The target was a DUF5615 domain-containing protein.

Target sequence: MPKPDDYSFVADENFDFAVVKQLRAKGFSVLAIAESFSSIPDPQVLQIAVDRQSILLTEDKDFGELVHRLRMAHCGILLVRLLKMDSAEKSERVIDVIMSQGNELVNSFSVLSNEQLRIRPAK

Starting nanobody, numbered sequentially along the chain: QVQLVESGGGLVQAGGSLRLSCAASGSTSSIYLMGWYRQAPGKQRELVAAIFLTGSTILADSVKGRFTISRGNAKNTVYLQMNSLSVEDTAVYYCAALVNKRVDKPDDAKNVDYWGQGTQVTVSS

Folding the sequences together gives this model.
């Protein structure tokens, strides 16, 4: 079972802050871009996550383009695409994924949708 | 153990420029983030600018467009270029270093691991 000391996260500016609060309440270290930075571009957000060796949490699909087409480095990205969910429900789903699949999220590009979690390990 | 030595402070007229330097020595390979805080009389110490190991930066909203943080060739030195200075920029400026990557708020002064002794910047009108 993954423990809070095993993982750290960077939450993108657009990421649901209720999820950030819930992760911190469970003891996970989370740097929230919205709290510490203003007006920084997506490639810089990704670099901050790499500097910290953290999994990037985002709802912005444009990070897929940065990784796939532009081949930018990362330490894991979890793209959350949960539609028609309130923050409490979304938080529960994200935490469940982290607790069950945490090791697989490291260095992977992963997409969590209403239907499934898709994990694409780095090459 | 990390030691931080600031230089470059002084008296400058409003509208002028000043460049602060901070040299780190000791166990510098452990440094994750270096930056500058400032403290005006009667105020709390506040972040001005910080730079991550790989070059990403944080700038306080009050200094955006006027101040630039950069790292020297040796990577153990950081610079704060301060342009278009105003009286509100008068403060003691402290170099800061953070080694703990697991902090949630790297811009929070409570998380700083090492402080310099400070250098006075005074802006006259």
């Amino acid at each position: 079972m993954p423990k809070p000391d095993d993982y750290s996260f960077v939450a993108d500016e657009n990421f649901d802050f209720a999820v950030v609060k819930q992760l911190r309440a469970k003891g996970f270290s989370v740097l929230a871009i919205a709290e510490s930075f203003s007006s920084i571009p997506d490639p810089q957000v990704l670099q901050i996550a790499v500097d910290r060796q953290s999994i990037l949490l985002t709802e912005d699909k444009d990070f897929g383009e940065l990784v796939h087409r532009l081949r930018m480095a990362h330490c894991g990205i979890l793209l959350v695409r949960l539609l028609k969910m309130d923050s409490a429900e979304k938080s529960e789903r994200v935490i469940d994924v982290i607790m069950s699949q945490g090791n697989e999220l490291v260095n992977s590009f992963s997409v969590l949708s209403n239907e499934q979690l898709r994990i694409r390990p780095a090459k | 153990q990390v030691q931080l030595v600031e230089s470059g402070g002084g008296l400058v007229q409003a509208g002028g420029s000043l460049r602060l330097s901070c040299a780190a020595s000791g166990s510098t390979s452990s440094i994750y983030l270096m930056g500058w805080y400032r403290q005006a009389p009667g105020k709390q110490r506040e972040l001005v600018a910080a730079i991550f190991l790989t070059g990403s930066t944080i700038l306080a909203d009050s200094v955006k467009g006027r101040f630039t943080i950069s790292r020297g060739n040796a990577k153990n030195t950081v610079y704060l270029q301060m342009n278009s200075l105003s009286v509100e920029d008068t403060a003691v400026y402290y170099c800061a270093a953070l080694v703990n990557k697991r902090v949630d708020k790297p811009d929070d002064a409570k998380n700083v691991d090492y402080w310099g002794q400070g250098t006075q910047v005074t802006v006259s009108s």

All structures and binding outcomes here are computed predictions, and none was checked by experiment.

The first design made the mutation D104->I in the nanobody's CDR3. The aspartate had formed a salt bridge with target R24, hydrogen-bonded to S29 and the backbone of V30, and rested against R24 and V30. Predicted affinity decreased sharply relative to the parent sequence, the best design so far, and the variant could not be placed reliably on the target. Isoleucine has no charge and its side chain cannot form hydrogen bonds, so it probably left those polar partners unsatisfied.

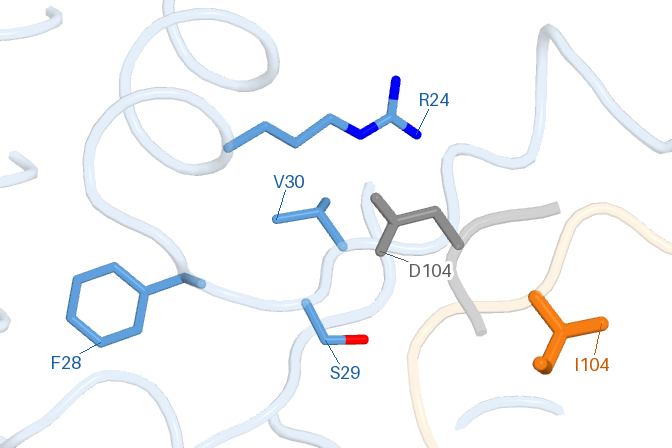
D104->I laid onto the parent's pose, with the old side chain in gray, the new one in orange, and target R24, F28, S29 and V30 in blue. Each close-up shows one of several predicted models, with close polar atoms joined by dashes; only those that persist from model to model count as bonds in the text.

In CDR2, L53->K replaced a leucine that had no consistent contact with the target. The design ranked about the same, and the parent sequence stayed. The lysine found no lasting partner either, although binder K101 gained a hydrogen bond to target Q53. The side chain at position 53 seemed to matter little.

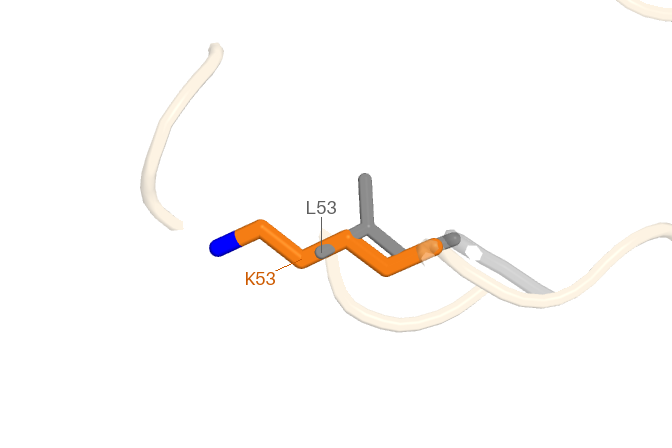
L53->K, with no target residue near enough to be drawn.

Y32->E changed a CDR1 tyrosine that lay against target D51 and R52. This mutation was expected to hurt binding badly, and it gave no trustworthy model of the complex. Glutamate might in principle pair with R52, but it removed a broad aromatic surface and brought a negative charge near D51. Either could have contributed.

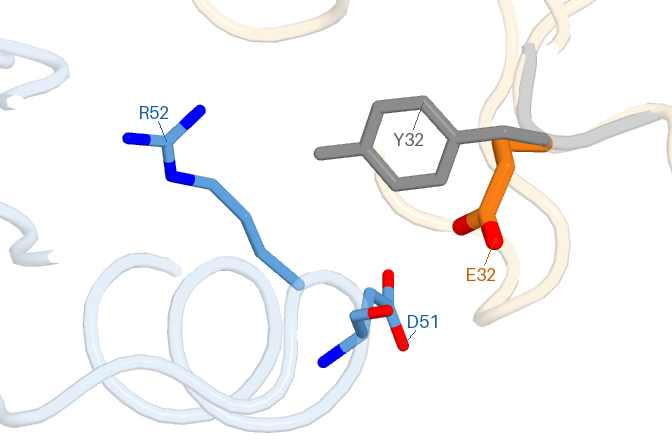
Y32->E laid onto the parent's pose, beside target D51 and R52.

Next came R102->Q in CDR3. The arginine's side chain had hydrogen-bonded to the backbone of target D5, while its own backbone bonded to target S29. The design ranked far worse, with no dependable binding position. Glutamine can donate hydrogen bonds too, but it is shorter and neutral, so it may have lacked the reach or charge to hold the D5 backbone.

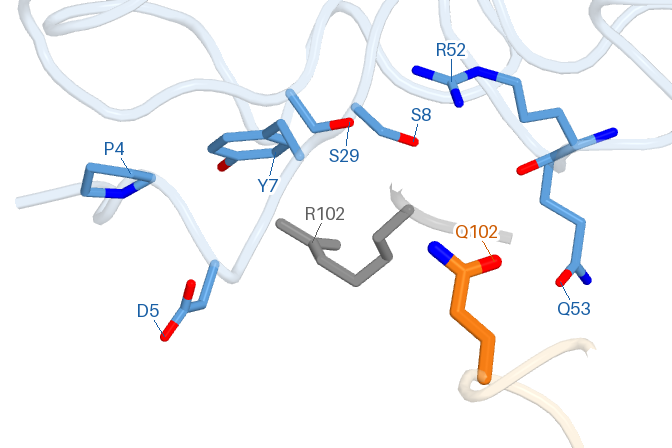
R102->Q laid onto the parent's pose, among target P4, D5, Y7, S8, S29, R52 and Q53.

D104->L returned to the aspartate that engaged target R24, S29 and V30. It was predicted to weaken binding greatly, and the nanobody's placement became uncertain. Leucine branches at the same carbon as aspartate and has a similar outline, which suggested that shape could not substitute for polar chemistry here.

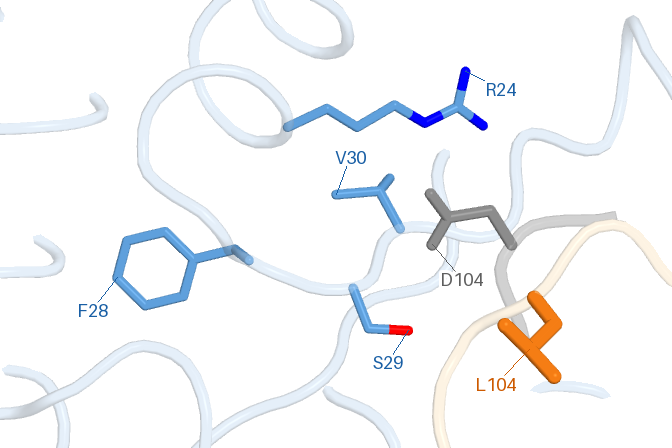
D104->L overlaid on the parent's pose, with target R24, F28, S29 and V30.

The mutation T54->N altered a CDR2 threonine that touched target D51 and hydrogen-bonded to it. A large decrease in predicted affinity followed, leaving no reliable complex to inspect. Asparagine is also polar, but its amide is larger than a hydroxyl and places its donor farther from the backbone. The bond to D51 may have depended on threonine's particular geometry.

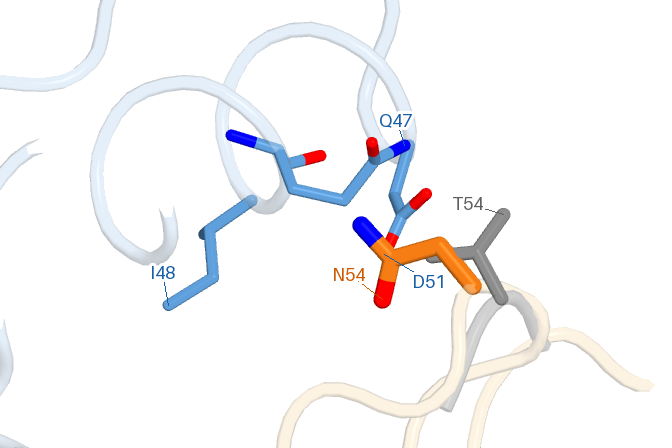
T54->N overlaid on the parent's pose, near target Q47, I48 and D51.

With D104->V, a compact hydrophobic residue replaced the aspartate that paired with target R24 and bonded to S29 and V30. This design ranked far below the parent sequence, and no convincing bound arrangement emerged. Valine is smaller than isoleucine or leucine, so lost polar interactions were a likelier explanation for all three results than excess bulk.

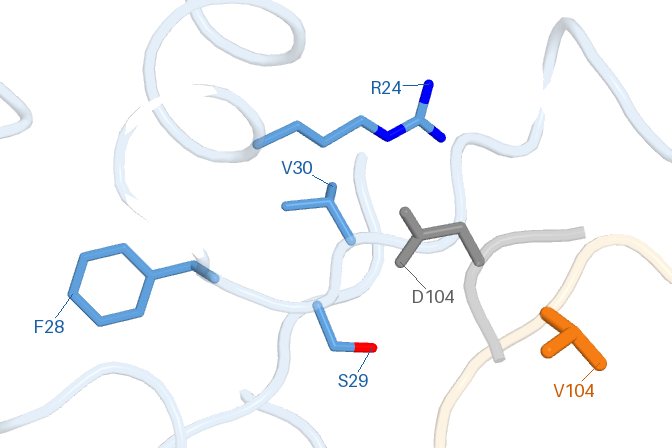
D104->V laid onto the parent's pose, facing target R24, F28, S29 and V30.

Y32->W exchanged the tyrosine lying against target D51 and R52 for tryptophan. Predicted affinity increased, and this design became the parent sequence. W32 rested against R52, while two hydrogen bonds appeared elsewhere: one from the backbone of binder T54 to target D51, and one from binder K101 to the D51 backbone. The larger ring probably offered a better surface for arginine's flat, charged end, and may have helped the neighboring loops settle.

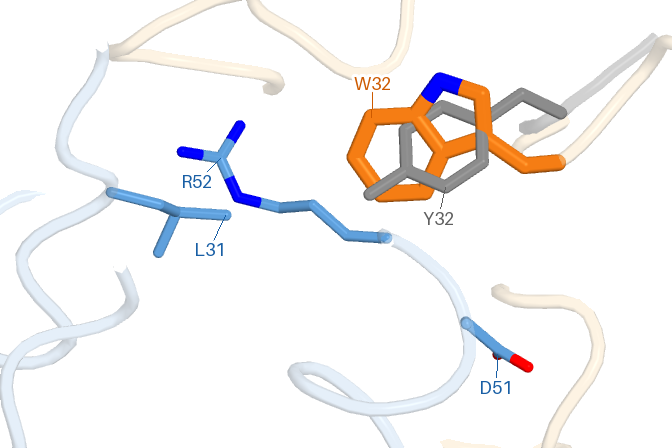
Y32->W with target L31, D51 and R52.

The following design, W32->M, put methionine in place of the tryptophan contacting target R52. It was expected to hurt binding severely, and its position on the target could not be established. Methionine is hydrophobic but flexible and has no ring. Together with the glutamate result, this pointed to a need for an aromatic face at position 32.

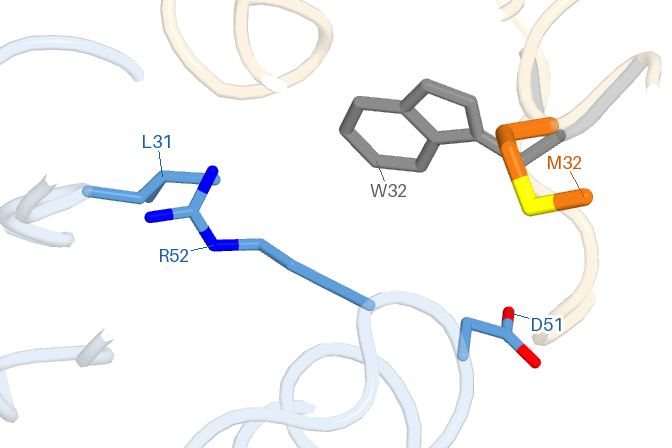
W32->M overlaid on the parent's pose, beside target L31, D51 and R52.

T54->I changed a threonine that now touched target Q47 and D51 and bonded to D51 through its backbone. The design ranked much worse, and its contacts were too uncertain to interpret. Isoleucine keeps threonine's branching but is larger and lacks the hydroxyl. Since asparagine had also fared poorly, the site appeared to need a compact side chain bearing that group.

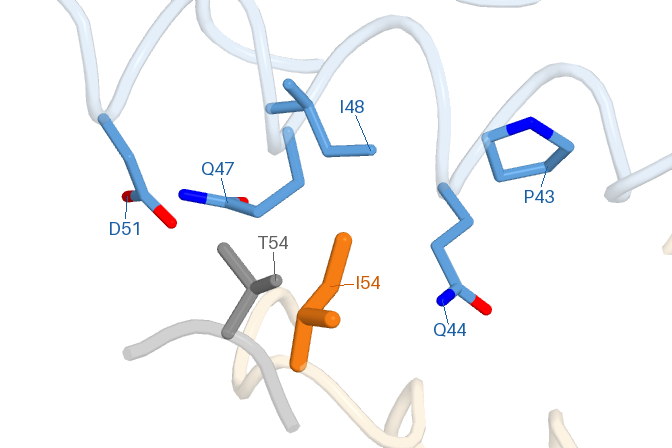
T54->I among target P43, Q44, Q47, I48 and D51.

In CDR3, K105->R replaced a lysine that only grazed target E35 and S36. The mutation was predicted to strengthen binding and joined W32 in the parent sequence. R105 lay against E35 and hydrogen-bonded to its backbone and to S36. Elsewhere, binder W32 gained contact with target D51, the backbone of binder T57 bonded to target Q44, and binder K101 bonded to target Q53, while binder T54 lost contact with target Q47. With the charge unchanged, the benefit likely came from arginine's longer reach and additional hydrogen bond donors.

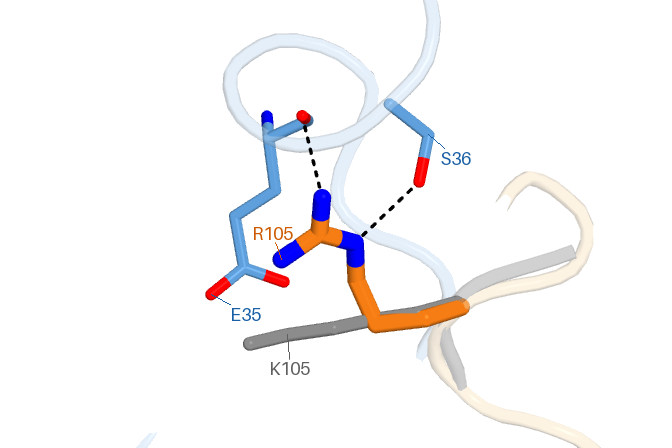
K105->R next to target E35 and S36.

S56->V altered a CDR2 serine that leaned on target Q44. This design ranked better, so V56 was carried forward too. The valine touched target Q44, Q47 and I48, and binder L53 now met target D51 and made a backbone hydrogen bond to it. The bond from binder T57 to target Q44 disappeared, as did a contact between binder I58 and target I40. Valine's methyl groups plausibly covered the nonpolar parts of this target helix well enough to outweigh those losses.

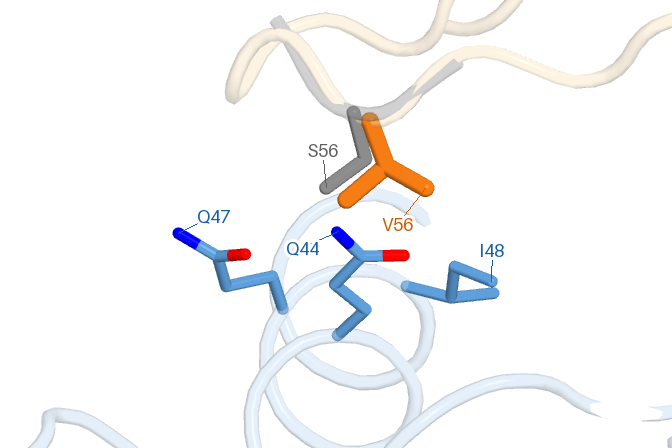
S56->V with target Q44, Q47 and I48.

L53->I revisited the leucine that now touched target D51 and bonded to it through the backbone. Predicted affinity was essentially unchanged, and the parent sequence kept leucine. Isoleucine still contacted D51, though without the hydrogen bond. As with lysine earlier, the position seemed tolerant of a different side chain.

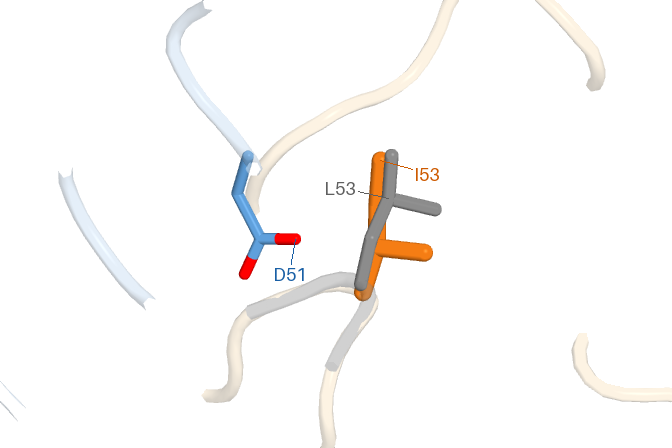
L53->I beside target D51.

The CDR3 mutation D107->N removed the charge from an aspartate that touched and hydrogen-bonded to target S36. It was expected neither to help nor to hurt appreciably, and was not kept. Asparagine preserved both interactions and added a bond to the S36 backbone. However, binder R105 lost its hydrogen bonds to target E35 and S36 and came close to the similarly charged target R24. The gains and losses may have canceled out.

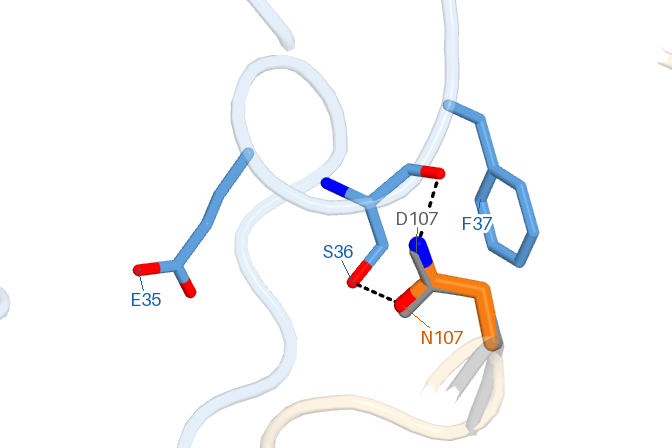
D107->N with target E35, S36 and F37.

D104->S put serine in place of the aspartate that formed the salt bridge to target R24 and bonded to S29 and V30. Predicted affinity decreased, so D104 stayed. Serine retained the hydrogen bond to the V30 backbone but lost the aspartate's other contacts. Binder L53 also stopped resting on target D51 and binder R105 lost its bond to the backbone of target E35, while binder I58 regained contact with target I40. Although tested on a later parent sequence, serine cost less than the hydrophobic replacements, perhaps because a hydroxyl could do part of the carboxylate's job.

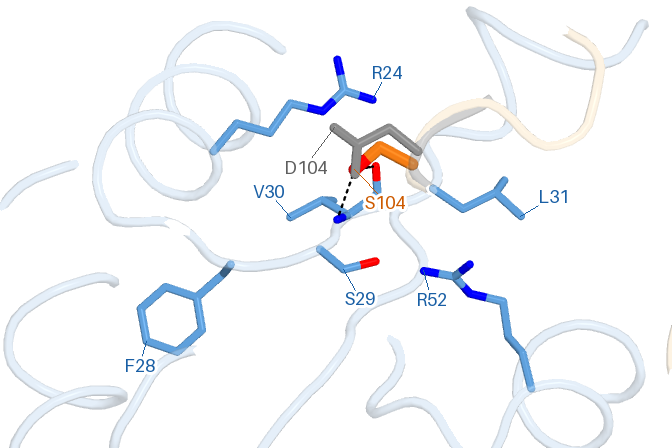
D104->S among target R24, F28, S29, V30, L31 and R52.

The best design overall was Y32->W/S56->V/K105->R. It ranked far better than the starting nanobody, and its interface was predicted with confidence.

Final sequence: QVQLVESGGGLVQAGGSLRLSCAASGSTSSIWLMGWYRQAPGKQRELVAAIFLTGVTILADSVKGRFTISRGNAKNTVYLQMNSLSVEDTAVYYCAALVNKRVDRPDDAKNVDYWGQGTQVTVSS

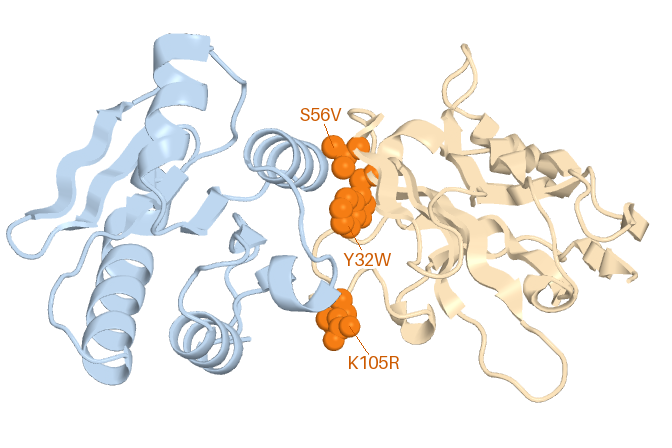
The whole final complex, with the target in pale blue, the nanobody in pale orange and the side chains that differ from the start as orange spheres.

Against this target, the predictions favored a CDR3 rich in polar contacts. Binder position 104 did best with aspartate, which engaged target R24, S29 and V30 together. Arginine was preferred to glutamine at binder position 102, where it reached the backbone of target D5, and to lysine at 105, where it bonded to target E35 and S36.

Along the target helix running through Q44 to R52, the predictions favored an aromatic residue at binder position 32, with tryptophan ahead of tyrosine. They also favored threonine at 54 for its bond to target D51, and a small hydrophobic valine at 56 against target Q44, Q47 and I48. Binder position 53 tolerated lysine or isoleucine, and 107 accepted asparagine. The changes to avoid, by these predictions, were losing the ring at 32, the threonine at 54, the arginine at 102 or the carboxylate at 104, especially when a hydrophobic side chain took that carboxylate's place.